# Binding a DeoR-family regulator

The target is a bacterial transcriptional regulator of the DeoR family, or possibly one domain of it. Its site combines helical surfaces with a loop rich in aromatic residues.

Target sequence: MEARGGEDVGAAERRQQILELLCQRRKETVSNLAAELGVCERTIRRDIEMLTLQYPIETVCGRYGGGVKLADWYYQGRRRLTPRQTALLRRLAAGLQGEDLEDMNQILVQFAS

Starting 84-residue minibinder: PSEDTRKFLEKFAKFLEKMLKKMEKGDFDEEKMIKEMSKFLRENTKNVNLSEEIEEIVNFLAYLAFDPKKAKTAIKIVKALINQ

Folding the sequences together gives this model.
Amino acid sequence: MEARGGEDVGAAERRQQILELLCQRRKETVSNLAAELGVCERTIRRDIEMLTLQYPIETVCGRYGGGVKLADWYYQGRRRLTPRQTALLRRLAAGLQGEDLEDMNQILVQFAS
Amino acid sequence: PSEDTRKFLEKFAKFLEKMLKKMEKGDFDEEKMIKEMSKFLRENTKNVNLSEEIEEIVNFLAYLAFDPKKAKTAIKIVKALINQ
């Protein structure tokens, strides 16, 4: 098997690993990604640039190598409302009637903390 | 809500309505819509000071809107925020 022929496969596999880590950890530094994946930080930054073309990745401001996360609205897995979000929806529910109230109550049953 | 917050929420509701229409027609490309949602949120929050409460619920409603069974409800909630 050709070692050179694996270069595109290796980079694609590494980018998938980065995406999976961000899904699991919510946030990670470029430095930690580089250390865990055995590449330099520049390689991780290039990978992040490529992933950002397809996924809503945000950078966290910082001079220490920076951090990256998936956007809060892009959540793979079960999501729950925070107590603050729950309180907001309950306030809105007080002004709702009929079908709108029923729809809101279903959201609260499913997602409220 | 503030005037700027109301204007943002109105744009957000329209964006979600277009997304729902694509879902209903079977013309929904999830990867493309993820890029469009990311672009919409970045471009329309640059110069708008949304409260933390509004930012948090907008993120939840954006998440909710990708679920075909809940997208219509997400839109209703945005409209309730506009009229609050």

All structures here are predicted, and the binding outcomes are computed from them rather than measured. Each mutant is built on and compared with the parent, the best design so far. Replacements are always in the binder, and the residues they contact are the target's.

## Helices 2 and 3

Problem: E52, in binder helix 3, forms a salt bridge with target R84. Does E52P enhance binding?

Solution: Yes, predicted binding improves greatly, and this mutant becomes the parent. P52 only grazes R84, while binder Y63 gains a hydrogen bond to the backbone of target R79. Proline's rigidity may settle the helix into a better position.

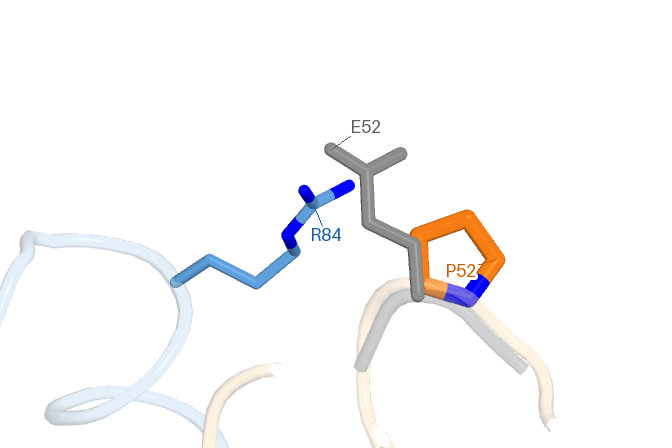
E52P beside target R84, with the old side chain gray, the new one orange and target residues blue. Only one of the repeated predictions is pictured each time, with dashes for its possible hydrogen bonds; the description keeps to bonds found in a majority of the models.

Problem: In helix 3, E56 pairs with target R84 and contacts Q85, including through a backbone hydrogen bond; F66 rests on W73. What does E56D/F66Y do to affinity?

Solution: It sharply lowers predicted affinity. No reliable bound arrangement emerges, so neither the shorter acid nor the added hydroxyl can be singled out.

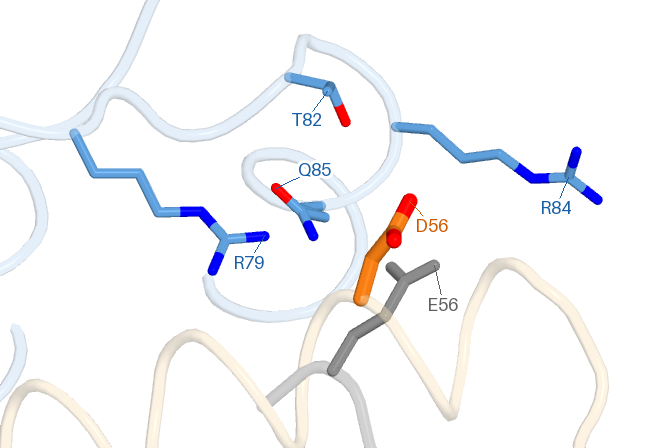
E56D with target R79, T82, R84 and Q85.

Problem: In helix 2, I34 lies against target P56, W73 and Y74, and K35 hydrogen-bonds to the L53 backbone. Verdict on I34V/K35S?

Solution: Strongly detrimental in the prediction. V34 keeps the same partners, while S35 has no lasting contact. Shortening both side chains may loosen this edge.

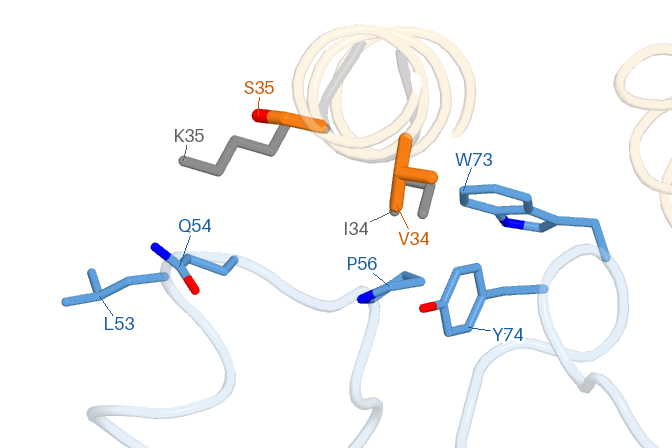
I34V/K35S with target L53, Q54, P56, W73 and Y74.

Problem: L41, in helix 2, touches target W73. Which binds more strongly, L41I or the parent?

Solution: Neither; their predictions look equivalent, and the parent stays. I41 also touches W73, suggesting that either hydrophobic isomer serves.

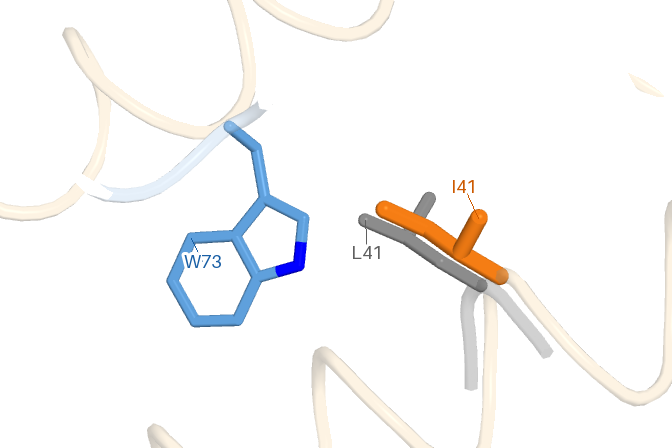
L41I beside target W73.

Problem: Does I34T, at the helix 2 contact with target P56, W73 and Y74, enhance binding?

Solution: No, predicted binding falls steeply. T34 meets the same residues, so the contacts offer no clear explanation. A smaller, polar side chain may suit the patch less well in this parent.

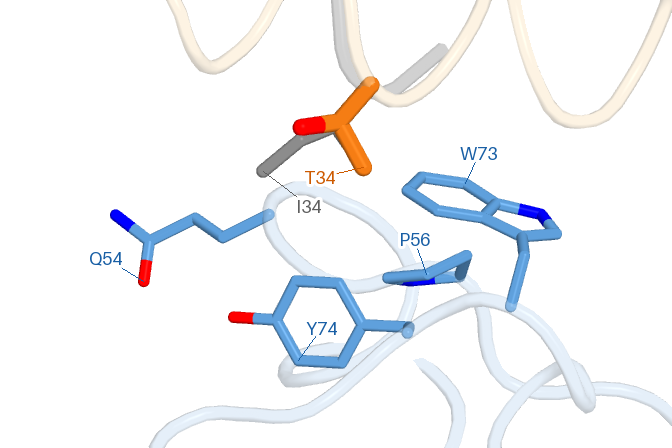
I34T with target Q54, P56, W73 and Y74.

## Helices 3 and 4 and the adjoining loops

Problem: N59 in helix 3 touches target D72 and W73, and T73 in helix 4 touches D103 and I107. What does N59D/T73I do to affinity?

Solution: Computed affinity drops greatly. D59 puts negative charge beside target D72, I73 adds contact with D100, and binder Y63 loses its bond to R79. Charge repulsion and a greasy side chain among acids are both plausible causes.

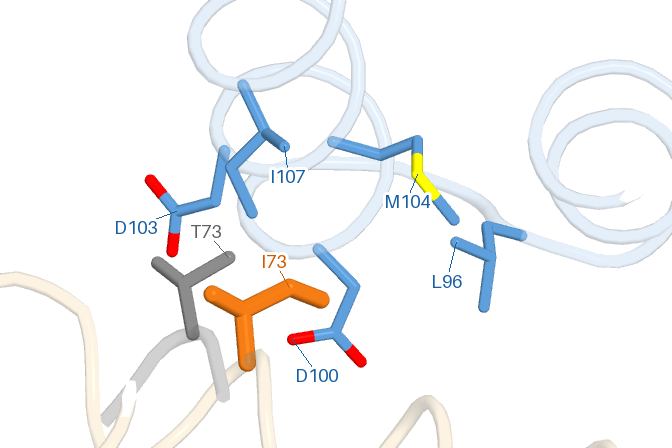
T73I with target D100, D103 and I107.

Problem: Loop residue K70 leans on target I107, and A80 in helix 4 on L92. Verdict on K70Q/A80Y?

Solution: Detrimental, as modelled. Q70 hydrogen-bonds to target Q110 and Y80 meets L96, each leaving its old partner. The new contacts may not repay the lost packing.

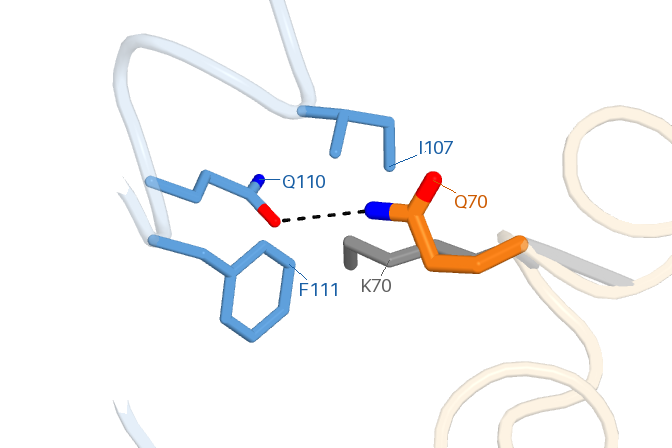
K70Q with target I107, Q110 and F111.

Problem: F60 in helix 3 nestles among target R79, L81, I107 and F111, while K76 in helix 4 forms salt bridges with D100 and D103. How does F60Y/K76Y rank against the parent?

Solution: The parent is predicted to bind far more strongly. The mutant cannot be placed with confidence. Burying a hydroxyl or removing the acids' positive partner could each be responsible.

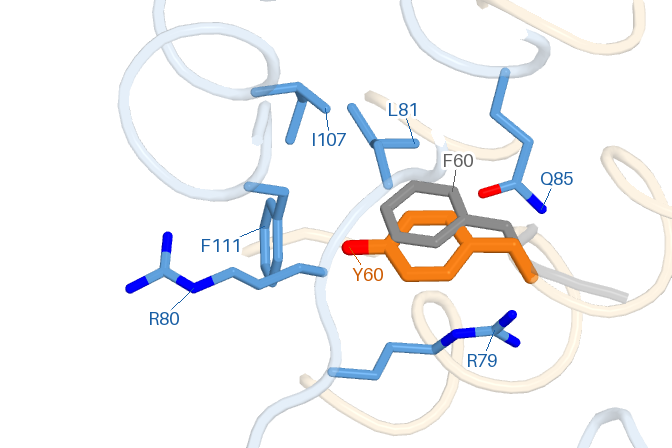
F60Y laid onto the parent's pose, with target R79, L81, I107 and F111.

Problem: Loop residue N49 has no stable target contact, while N59 in helix 3 touches D72 and W73. Does N49D/N59Y enhance binding?

Solution: No, it greatly reduces predicted binding. D49 remains unengaged, Y59 keeps both partners and adds a backbone hydrogen bond with target R79, and binder K35 gains packing against L53. These gains do not explain the decline.

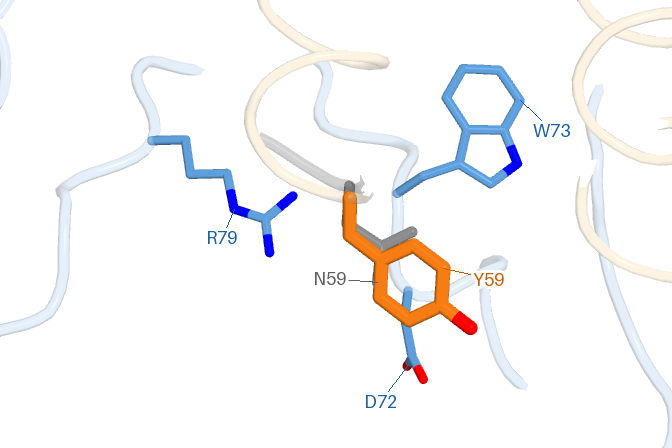
N59Y with target D72, W73 and R79.

Problem: I57 in helix 3 sits against target Q85, L88 and L89, and loop residue K70 against I107. What does I57M/K70N do to affinity?

Solution: It raises predicted affinity, and both replacements join E52P in the parent. M57 keeps the same partners, and N70 retains I107 while hydrogen-bonding to Q110. Binder E56 trades packing against Q85 for a hydrogen bond to T82. Flexible methionine may fit better, or the short amide may help; their effects are not separated.

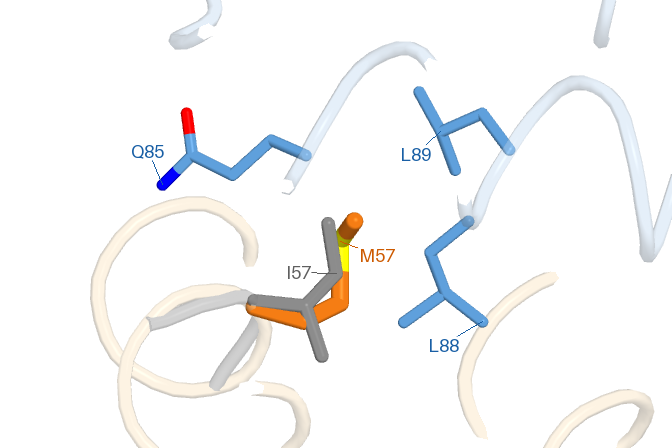
I57M with target Q85, L88 and L89.

## In and around the target's aromatic loop

Problem: In the new parent, I34 of helix 2 still touches target P56, W73 and Y74. Verdict on I34T here?

Solution: Neutral in the prediction, so I34 stays. T34 again keeps those partners. The same replacement is costly in the earlier parent, suggesting that its effect depends on the rest of the binder.

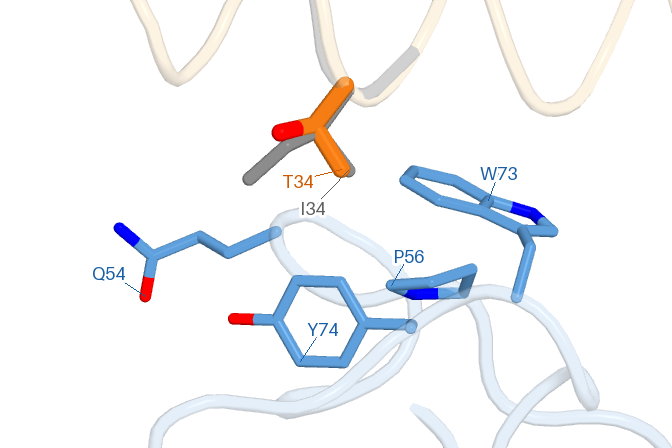
I34T beside target Q54, P56, W73 and Y74.

Problem: M37, in helix 2, lies against target W73. Which binds more strongly, M37F or the parent?

Solution: The parent, by prediction. F37 still meets W73, but despite small gains elsewhere, binder F60 and N70 lose packing against I107, and E56 against R84. The rigid ring may nudge the binder out of position.

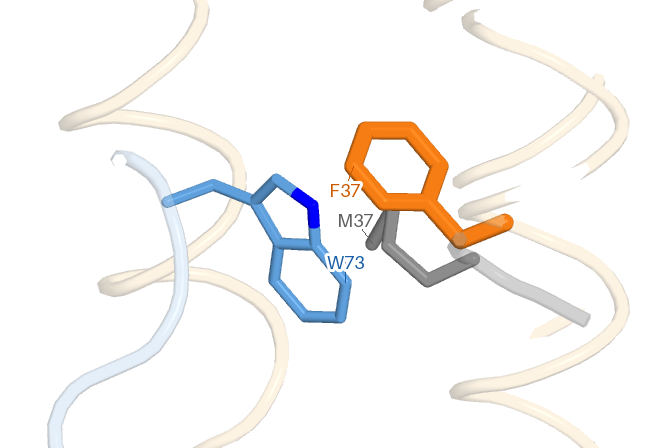
M37F beside target W73.

Problem: N59 in helix 3 touches target D72 and W73; loop residue N70 touches I107 and hydrogen-bonds to Q110. Does N59Y/N70L enhance binding?

Solution: No, modelled binding is much weaker. Y59 again adds a backbone bond with R79, L70 gains F111 but gives up Q110, and binder F60 loses I107. Both mutants carrying Y59 fare badly, which suggests excess bulk, though neither isolates it.

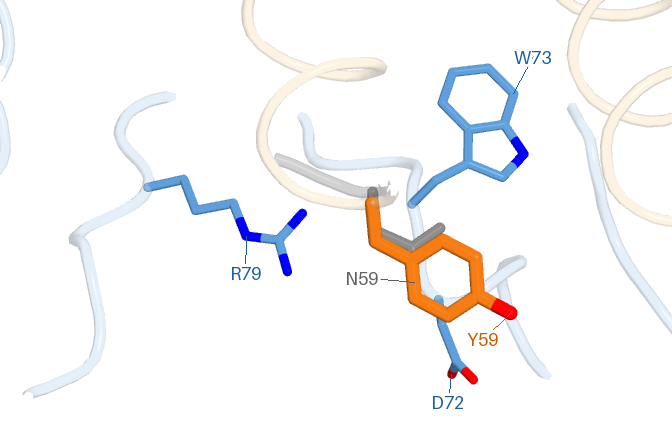
N59Y beside target D72, W73 and R79.

Problem: F60, in helix 3, now contacts target R79, L81, Q85, I107 and F111. What does F60G do to affinity?

Solution: It lowers predicted affinity drastically, leaving no dependable model of the complex. Removing the ring probably empties a largely hydrophobic pocket, and glycine may also weaken the helix.

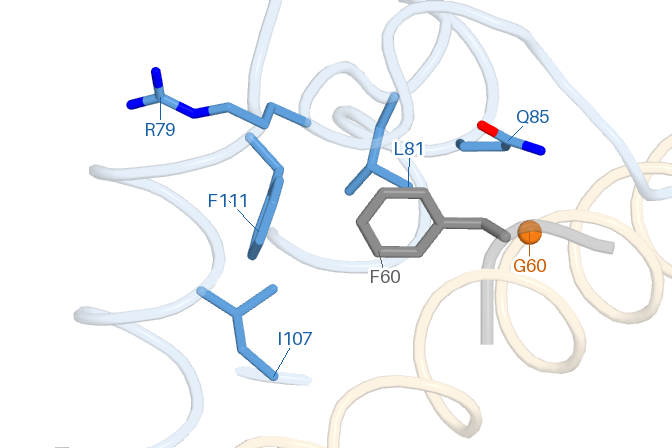
F60G with target R79, L81, Q85, I107 and F111.

Problem: K35 in helix 2 bonds to the backbone of target L53, while E56 in helix 3 engages T82, R84 and Q85. Verdict on K35M/E56S?

Solution: Neutral, as computed, and the parent is kept. M35 lies against target Q54 and Y55, and S56 hydrogen-bonds to Q85. These contacts may offset the lost ones, including the R84 salt bridge.

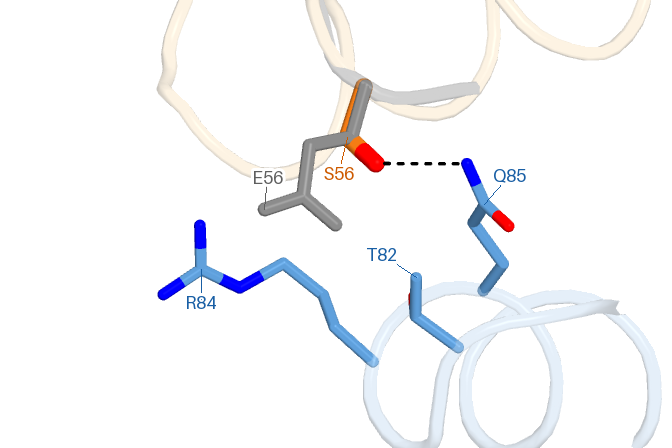
E56S with target T82, R84 and Q85.

Problem: F66, in helix 3, rests on target W73. How does F66V rank against the parent?

Solution: The parent is expected to bind more strongly. V66 still reaches W73, but binder N70 loses I107 and Q110. A small, branched side chain may support this end of the helix less well.

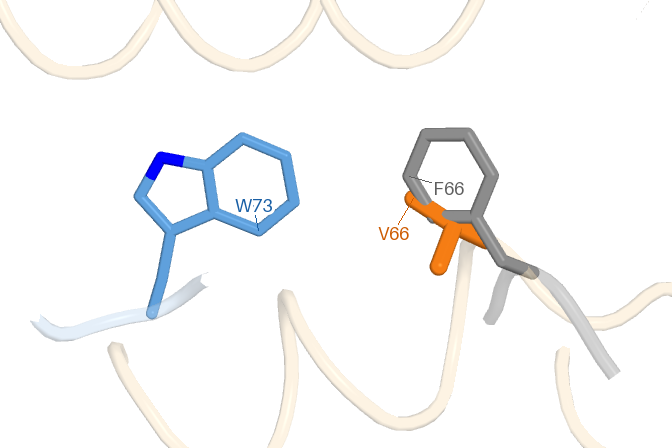
F66V beside target W73.

Problem: S38 in helix 2 skims target P56 and W73. Y63 in helix 3 contacts Y75, R79 and F111 and hydrogen-bonds to the G77 and R79 backbone. Does S38I/Y63T enhance binding?

Solution: No, predicted binding is far weaker, and no convincing complex forms. Threonine probably cannot match tyrosine's reach, though crowding by I38 could also contribute.

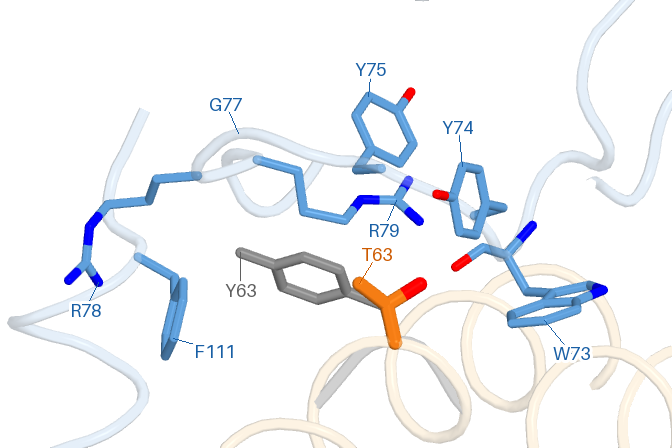
Y63T laid onto the parent's pose, with target Y75, G77, R79 and F111.

## The target's helical face

Problem: In helix 3, E53 touches target R84 and L88 and pairs with R91, while F60 fills the pocket between R79, L81, Q85, I107 and F111. What does E53R/F60I do to affinity?

Solution: Computed affinity falls sharply. R53 merely brushes L88, and I60 reaches only L81 and Q85. The lost salt bridge and the underfilled pocket may both matter.

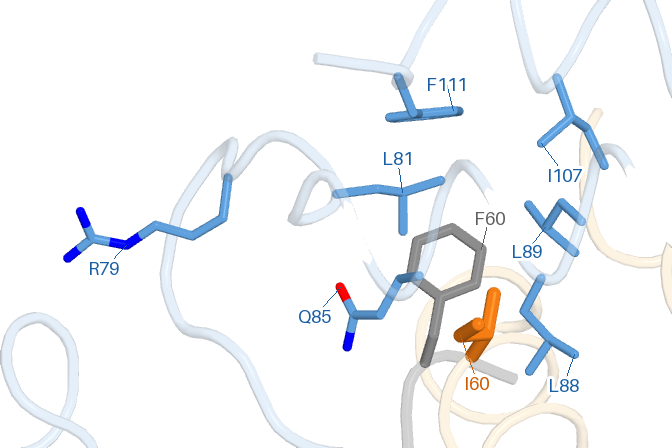
F60I with target R79, L81, Q85, I107 and F111.

Problem: T73 in helix 4 touches target D103 and I107, and the binder's terminal Q84 hydrogen-bonds to R91 and touches L92. Verdict on T73L/Q84W?

Solution: Strongly detrimental to predicted binding. L73 keeps its partners, W84 lies against L88, R91 and L92 without the hydrogen bond, and binder N70 loses its bond to Q110. Larger hydrophobic groups may suit these partly charged surroundings poorly.

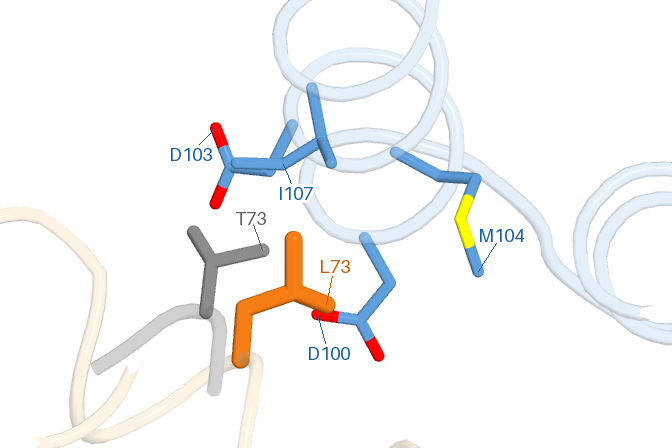
T73L with target D100, D103, M104 and I107.

## The whole interface

The best design overall is E52P/I57M/K70N. Its interface is modelled with confidence, and it is predicted to bind far better than the start.

Final sequence: PSEDTRKFLEKFAKFLEKMLKKMEKGDFDEEKMIKEMSKFLRENTKNVNLSPEIEEMVNFLAYLAFDPKNAKTAIKIVKALINQ

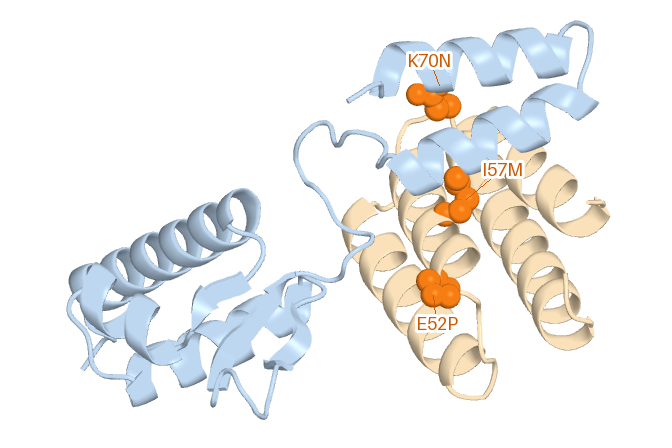
The final complex, with the target pale blue, the binder pale orange and side chains that differ from the start as orange spheres.

The predictions favor a binder anchored by helix 3, with phenylalanine at 60 in the pocket by target L81, I107 and F111, and phenylalanine at 66 against W73. Binder Y63 appears to supply both packing and backbone hydrogen bonds, though it is never replaced alone. Proline at 52 gives the clearest gain, and M57 with N70 helps as a pair.

In helix 2, the models favor nonaromatic hydrophobic side chains around target W73: methionine at 37, leucine or isoleucine at 41, and isoleucine as the safest choice at 34. Paired replacements more tentatively support keeping binder N59, T73 and Q84 polar and uncharged, E53 opposite target R91, and K76 opposite D100 and D103.

The predictions argue against shrinking the aromatic anchors, placing an acid beside target D72, or adding bulky rings merely to gain contacts.